A leucine on a short helix of bacterial pyrroline-5-carboxylate reductase offers a greasy foothold, flanked by a polar loop and nearby strands. That patch is the site for an 80-residue helical minibinder.

The target: MNNLDFHIVGLGNLGSAFLKGLTNLDNNLTFHLYEKEPKVIESIKDEFNFDVKNEIDVIESGILLLCIKPKDLNKFLDTNKDKISKDVLICTVLAGVETAYISQFVGNKIIRLMPNLSIKNNNGFIPYTKTYQEDYLSFLKLLSGLGSITEYDEELFHIITAIYGSGPAWYLELSSRIVESATKLGLSKSESNKIINELLKSLPSLVGGDEFSNIVEKIKSPKGTTEAGINSLNSDSFDKIVFNAINAATERSIQISKEINNE

The starting binder: GKLSSSELNYYARQAEKAMFEVLDKYDLDSDSDLKYLAEYLYDYLKEKGFSDEDAKRILELLARRLGLREFAKYVKELVQ

Backbone model:
Amino acid sequence: MNNLDFHIVGLGNLGSAFLKGLTNLDNNLTFHLYEKEPKVIESIKDEFNFDVKNEIDVIESGILLLCIKPKDLNKFLDTNKDKISKDVLICTVLAGVETAYISQFVGNKIIRLMPNLSIKNNNGFIPYTKTYQEDYLSFLKLLSGLGSITEYDEELFHIITAIYGSGPAWYLELSSRIVESATKLGLSKSESNKIINELLKSLPSLVGGDEFSNIVEKIKSPKGTTEAGINSLNSDSFDKIVFNAINAATERSIQISKEINNE
Amino acid sequence: GKLSSSELNYYARQAEKAMFEVLDKYDLDSDSDLKYLAEYLYDYLKEKGFSDEDAKRILELLARRLGLREFAKYVKELVQ
């Protein structure tokens, strides 16, 4: 798709991350930006030299990215659906909003994404699902410029929310507990934080080439410190603790979706 | 070929990068070019030394991972 019209509705954290990530690419996009919040408009104009409008125009072609809050979605679609051509590909990132819910308002082809904010640095991961059969390789190429992309069945999005959407929190919570433990054992909090920050920077070099359990086995040595620590985690049912946390997050995602989609 | 699951995933990711690079290089942005794209990527993998079976398995995983339903039809038609 040469000279593609790319419309972004909502320029909060995620909409602006898309804009930043896409402007980092060598692309032929024409951006059409829509935001109601004056402070956000000012921030976008300060960082990017783009015009930003308060309301959408007639959208005849291209991509329409919906980055508004789920609570505002119904009003937006009711007010604006007649402005949106059926040829427009609707791209949504709304947590808990299923494609079937949007299809109640519009007949457009829909692609649902679950990106993280790392897309602003072109190093994200974008799980997606689509309501159409066409490949649309040129659009997928744009998404691949923001990070790794993979299609999943929409029903899996609850589990993906739990492990990926909330995933940073699990890792950072563990890091916080390690710092606490090191402090109790006599290392200052400042030094413990410094050490863990340096460790986290090194972890990407260890992943991606093998299963996590195999990588852990390579780090362990018989009768070593790593083995002793892992044995203690296992003795305290670490596997069950982790499962319960992921299950709780998954169930909450399901409940949020029911609250939004089954009104 | 007996590619492990880990190797299959790795090479599917490499084929994905090659796919998007060829779209730029040859200005291929139409779904009508999908047969050429499938043949190109197949040849790309054959040049890397993969058997016919493994090259098709890699492209089938690529198609499934990205939901490339139209592309997958041409992958099934590949013969060598």

All the effects described here are judged at the interface of computed structures, and none is measured.

At the start, binder residues M19, L23, L34 and L68 gather around that leucine, the target's L137. Each trial is compared with the reference, the leading design at that point. Swaps are always in the binder.

Q: What comes of M to W at position 19, D to Q at 29 and L to W at 34?

A: This trial is predicted to be very harmful. M19 and L34 reach the target's L137 from the first and second helices, while loop residue D29 only grazes M1 and S138. The variant has no reliable placement on the target. Two tryptophans may overcrowd the space around L137, though no swap is tested alone.

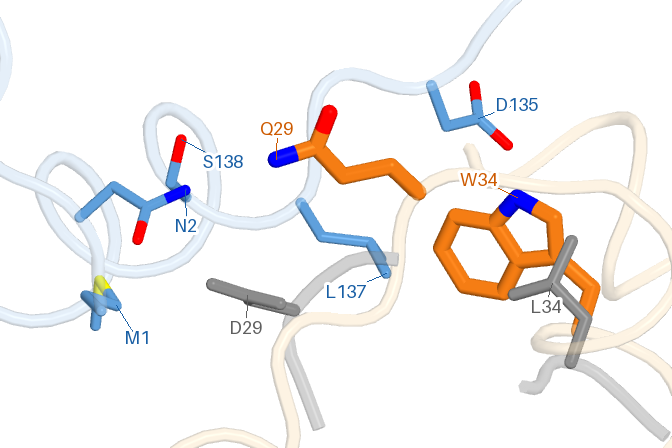
L34W and D29Q near target D135, L137 and S138, with old side chains gray, new ones orange and target residues blue. Here and below, any dashes link polar atoms that lie close in one sampled model; the description keeps to bonds found in a majority of the models.

Q: How about S to W at position 6, E to K at 16 and F to H at 20?

A: Expect a much weaker binder. In the first helix, S6 and E16 only skim the target, but F20 lies against its L140, K141 and S144. The variant cannot be positioned with confidence. A smaller, more polar ring at 20 is a plausible cause, though the other swaps may contribute.

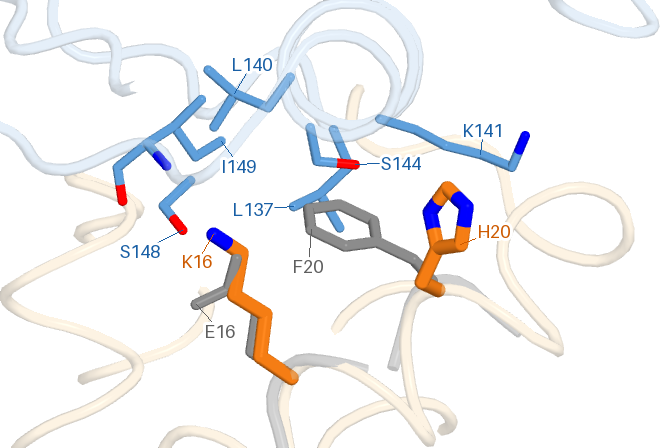
F20H and E16K, overlaid on the earlier pose, near target L140, K141, S144 and I149.

Q: What follows from F to I at position 20, D to M at 31 and L to S at 37?

A: The swaps are predicted to destabilize the complex greatly. No dependable pose emerges. Isoleucine keeps position 20 hydrophobic but lacks the ring's broad face. D31 and L37 have little target contact, although serine at 37 could loosen the second helix's packing within the binder.

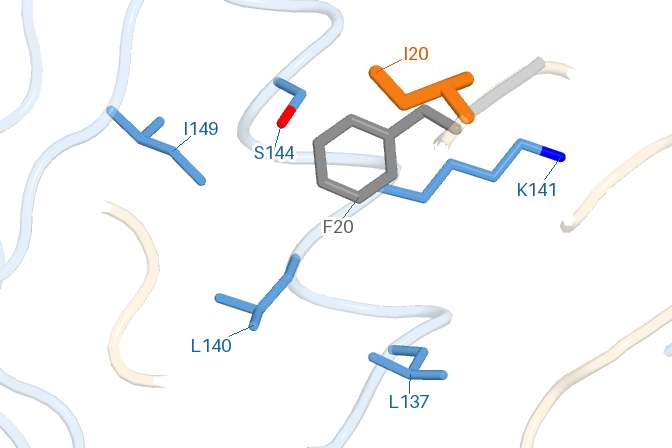
F20I beside target L140, K141 and S144.

Q: What about R to Q at position 64, E to Q at 70 and F to H at 71?

A: Together they are expected to hurt. Position 64 still brushes the target's E151, and positions 70 and 71, in the fourth helix, keep their hydrogen bonds to its D135. Glutamine even removes the like-charge pairing of E70 with D135, so these contacts leave the loss unexplained.

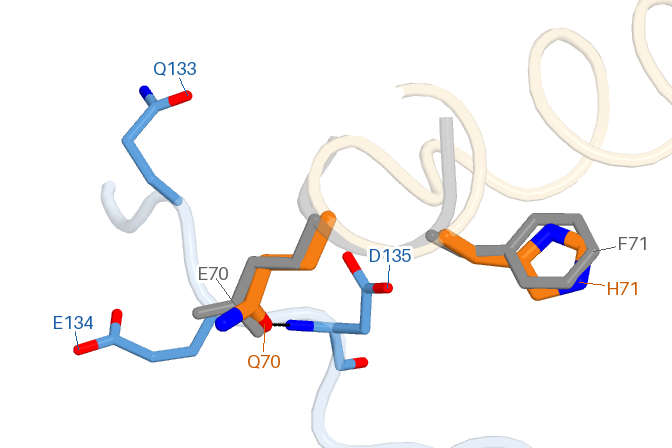
E70Q and F71H beside target Q133, E134 and D135.

Q: What does L to K at position 68 do?

A: This single swap is predicted to be severely harmful. L68 sits in the loop before the fourth helix, nestled against the target's D135 and L137. With lysine, the binder has no credible placement. An aspartate nearby might seem to invite a positive charge, but the spot apparently needs the leucine's nonpolar fit.

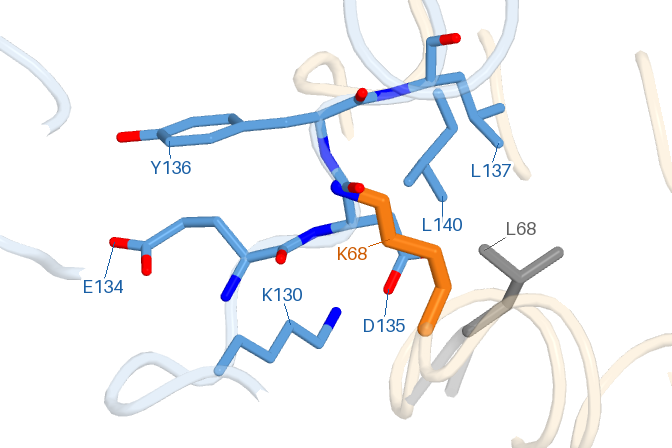
L68K, overlaid on the earlier pose, among target D135, Y136, L137 and L140.

Q: And L to V at position 23?

A: Valine is predicted to stabilize the complex. It keeps the leucine's contact with the target's L137, and F20, one helical turn away, now also reaches the target's I149. The shorter hydrophobic side chain may let the first helix settle more snugly. V23 joins the reference.

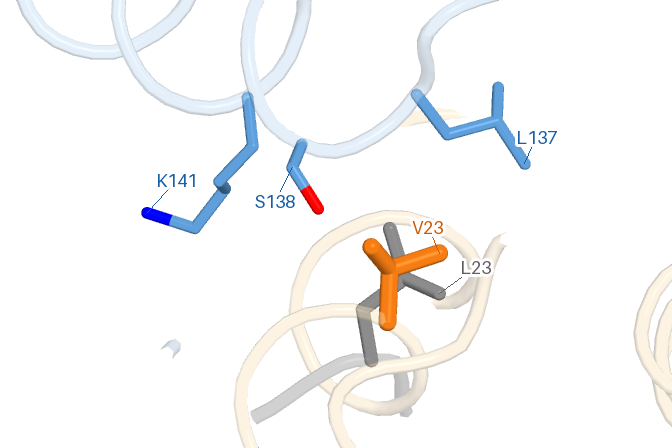
L23V near target L137, S138 and K141.

Q: What happens with R to E at position 64, E to I at 70 and V to I at 79?

A: The set is predicted to be harmless, with no clear gain. I70 keeps its backbone hydrogen bond to the target's D135, shedding both the charge repulsion and the glutamate's other contacts. Position 64 stays marginal and 79 has no lasting contact. Elsewhere, D29 gains a hydrogen bond to target S138, and L34 meets D135. These shifts may cancel, and the reference stands.

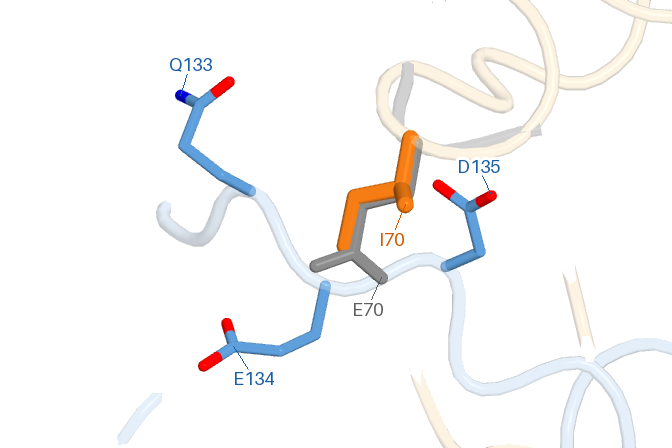
E70I alongside target Q133, E134 and D135.

Q: What about D to G at position 24, D to E at 29 and E to I at 70?

A: This design is expected to be a stronger binder. D29 had a hydrogen bond to the target's L137 backbone. The longer E29 keeps it, bonds to both the backbone and side chain of S138, and rests against Y136. G24 gives up most of the aspartate's contact with target K141, while F20 gains a backbone hydrogen bond to that lysine. I70 again removes the repulsion with D135, and L34 again meets that residue.

Since I70 also appears in the previous, neutral trial, the extra reach of E29 is an appealing explanation, but no swap is isolated. All three enter the reference.

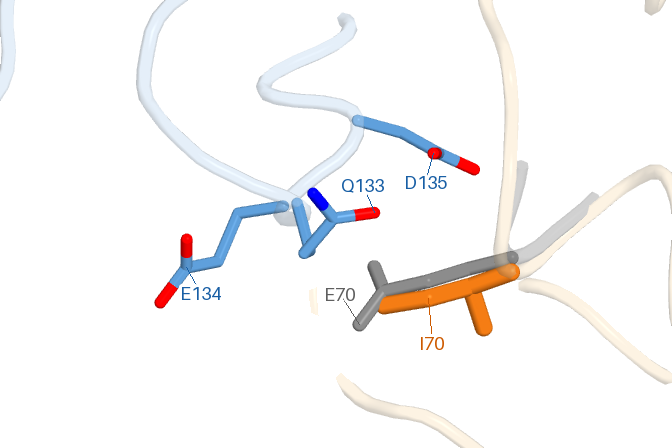
E70I next to target Q133, E134 and D135.

Q: What is the effect of E to K at position 53?

A: The swap is predicted to be harmless. Neither residue at this third-helix position keeps up any contact with the target, which probably explains why reversing the charge matters so little. The reference keeps E53.

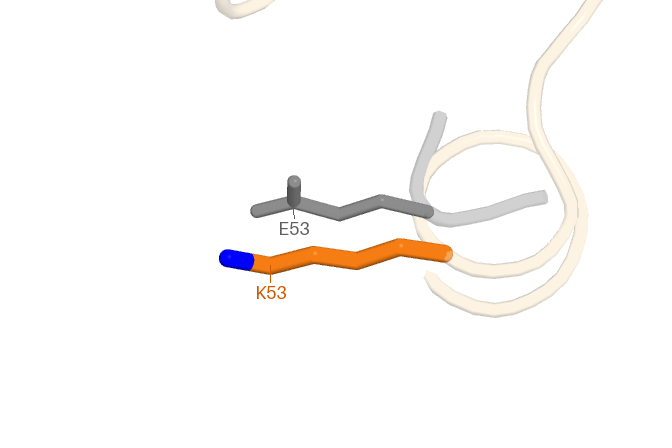
E53K, with no target residue close enough to draw.

Q: How do E to D at position 21, V to L at 22 and R to E at 64 fare?

A: They are expected neither to help nor to hurt. Positions 21 and 22 stay off the interface, and 64 loses its faint touch on the target's E151. The backbone bond from F20 to target K141 also disappears, suggesting that it is dispensable. Nothing is carried forward.

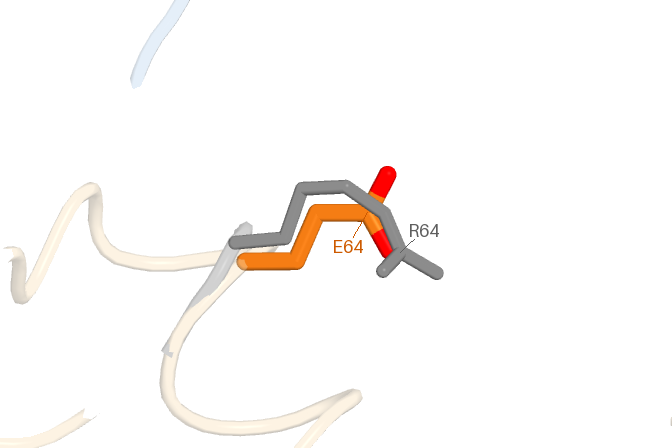
R64E, with no target residue near enough to show.

Q: What comes of G to Q at position 67, L to A at 68 and F to L at 71?

A: The combination is expected to hurt badly. In the reference, the backbones of G67 and F71 hydrogen-bond to the target's K130 and D135, and L68 leans on D135 and L137. The variant finds no convincing pose. Glutamine may resist a turn that glycine allows, and alanine may leave a gap, but their effects cannot be separated.

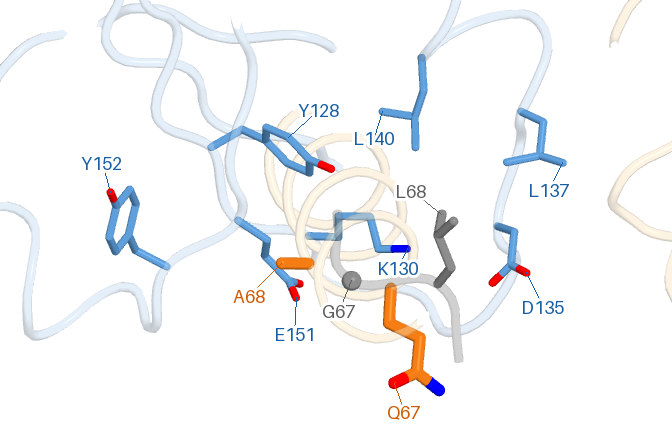
G67Q and L68A, overlaid on the earlier pose, near target K130, D135 and L137.

Q: What does L to F at position 66 do?

A: Phenylalanine is predicted to destabilize the complex sharply. Like the leucine, it touches the target's I149 from the third helix and makes a backbone hydrogen bond to Y128. However, F20 loses both its contact with I149 and its bond to K141. The larger ring probably crowds F20 out of place.

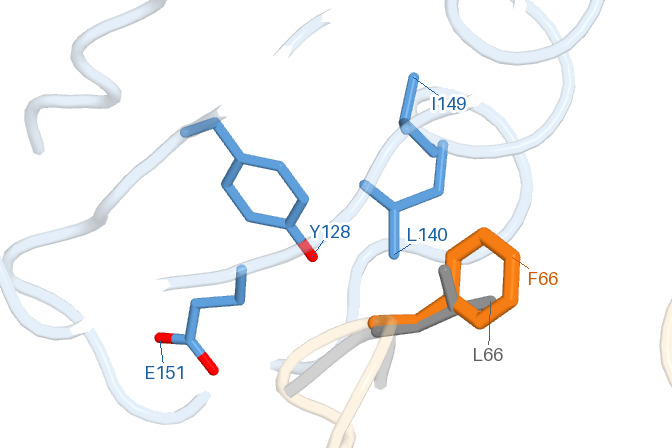
L66F among target Y128, L140, I149 and E151.

Q: How about M to I at position 19, V to S at 23 and L to N at 34?

A: A far weaker binder is expected. All three original residues touch the target's L137, with V23 also reaching K141 and L34 reaching D135. The variant's placement is too uncertain to read. Serine and asparagine make the lining around L137 polar, which likely suits a leucine poorly.

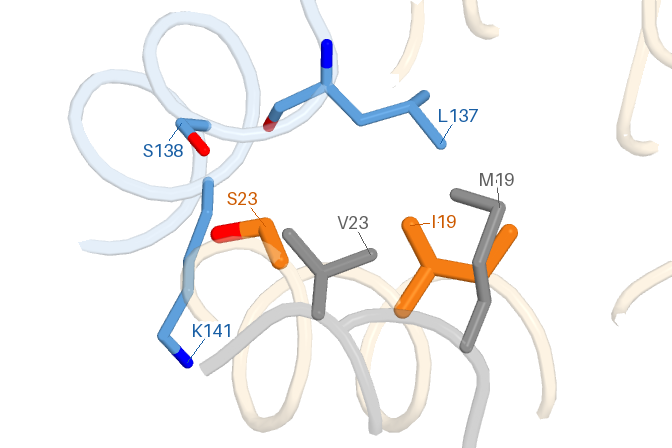
V23S and M19I, overlaid on the earlier pose, near target L137, S138 and K141.

Q: What follows from L to A at position 28, R to L at 65 and F to E at 71?

A: These swaps are predicted to be highly harmful. L28 only grazes the target's L137, R65 shares a backbone-to-backbone hydrogen bond with E151, and F71 bonds to D135 through its backbone. No trustworthy pose remains. Glutamate at 71 could repel D135 or remove a ring that supports the fold, though any of the three may be responsible.

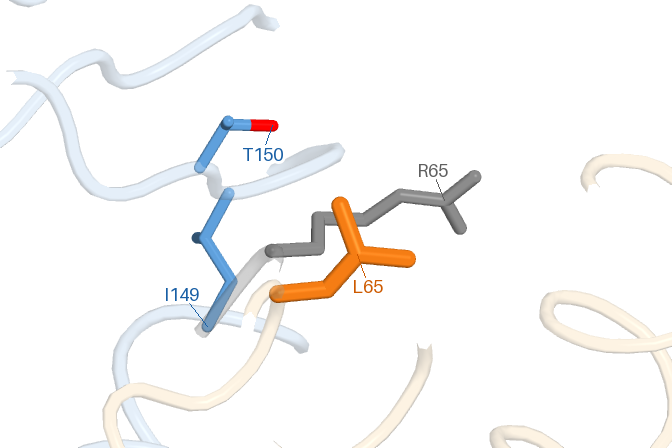
R65L, overlaid on the earlier pose, near target I149 and T150.

Q: And L to Y at position 28?

A: Tyrosine is predicted to be harmless. Like leucine, it merely skims the target's L137, so this loop position seems to have room for a ring but little use for one. The reference keeps L28.

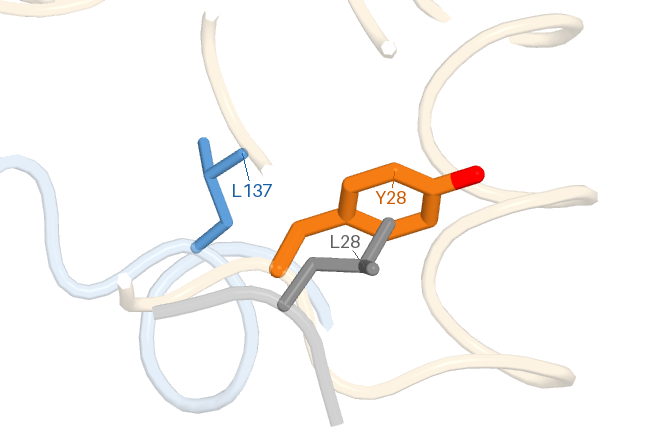
L28Y near target L137.

The best design overall carries V23, G24, E29 and I70. It has a confidently modelled interface and is expected to be a much stronger binder than the start.

Its sequence: GKLSSSELNYYARQAEKAMFEVVGKYDLESDSDLKYLAEYLYDYLKEKGFSDEDAKRILELLARRLGLRIFAKYVKELVQ

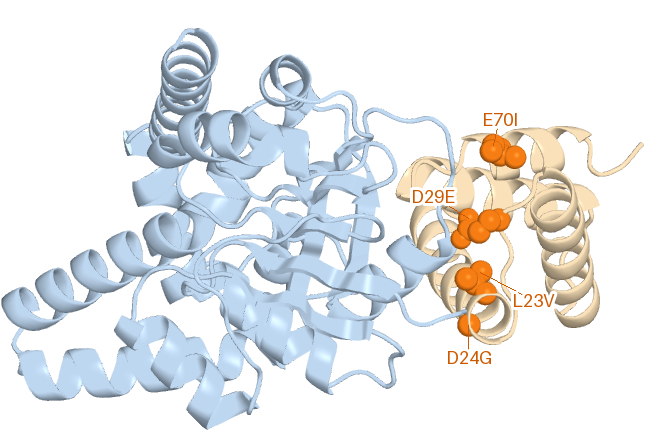
The final complex, with the target pale blue, the binder pale orange and side chains that differ from the start as orange spheres.

The predictions favor a close-fitting hydrophobic cup around the target's L137, built from binder M19, a compact V23, L34 and L68. Beside it, they favor an aromatic F20 spanning target L140, K141, S144 and I149, with leucine rather than a larger ring at 66.

Polar contacts line the rim. Binder E29 reaches target S138, and R69 forms a salt bridge with E151. The backbone from 65 to 71 bonds to Y128, K130, D135 and E151, with glycine retained at 67 and phenylalanine at 71. Position 70 can do without its acid, and charge reversals at 53 and 64 appear tolerated.

The clearest things to avoid are a positive charge at 68 and extra bulk at 66. Trials with several swaps also caution against tryptophans or polar side chains around L137, and against replacing F20 or F71.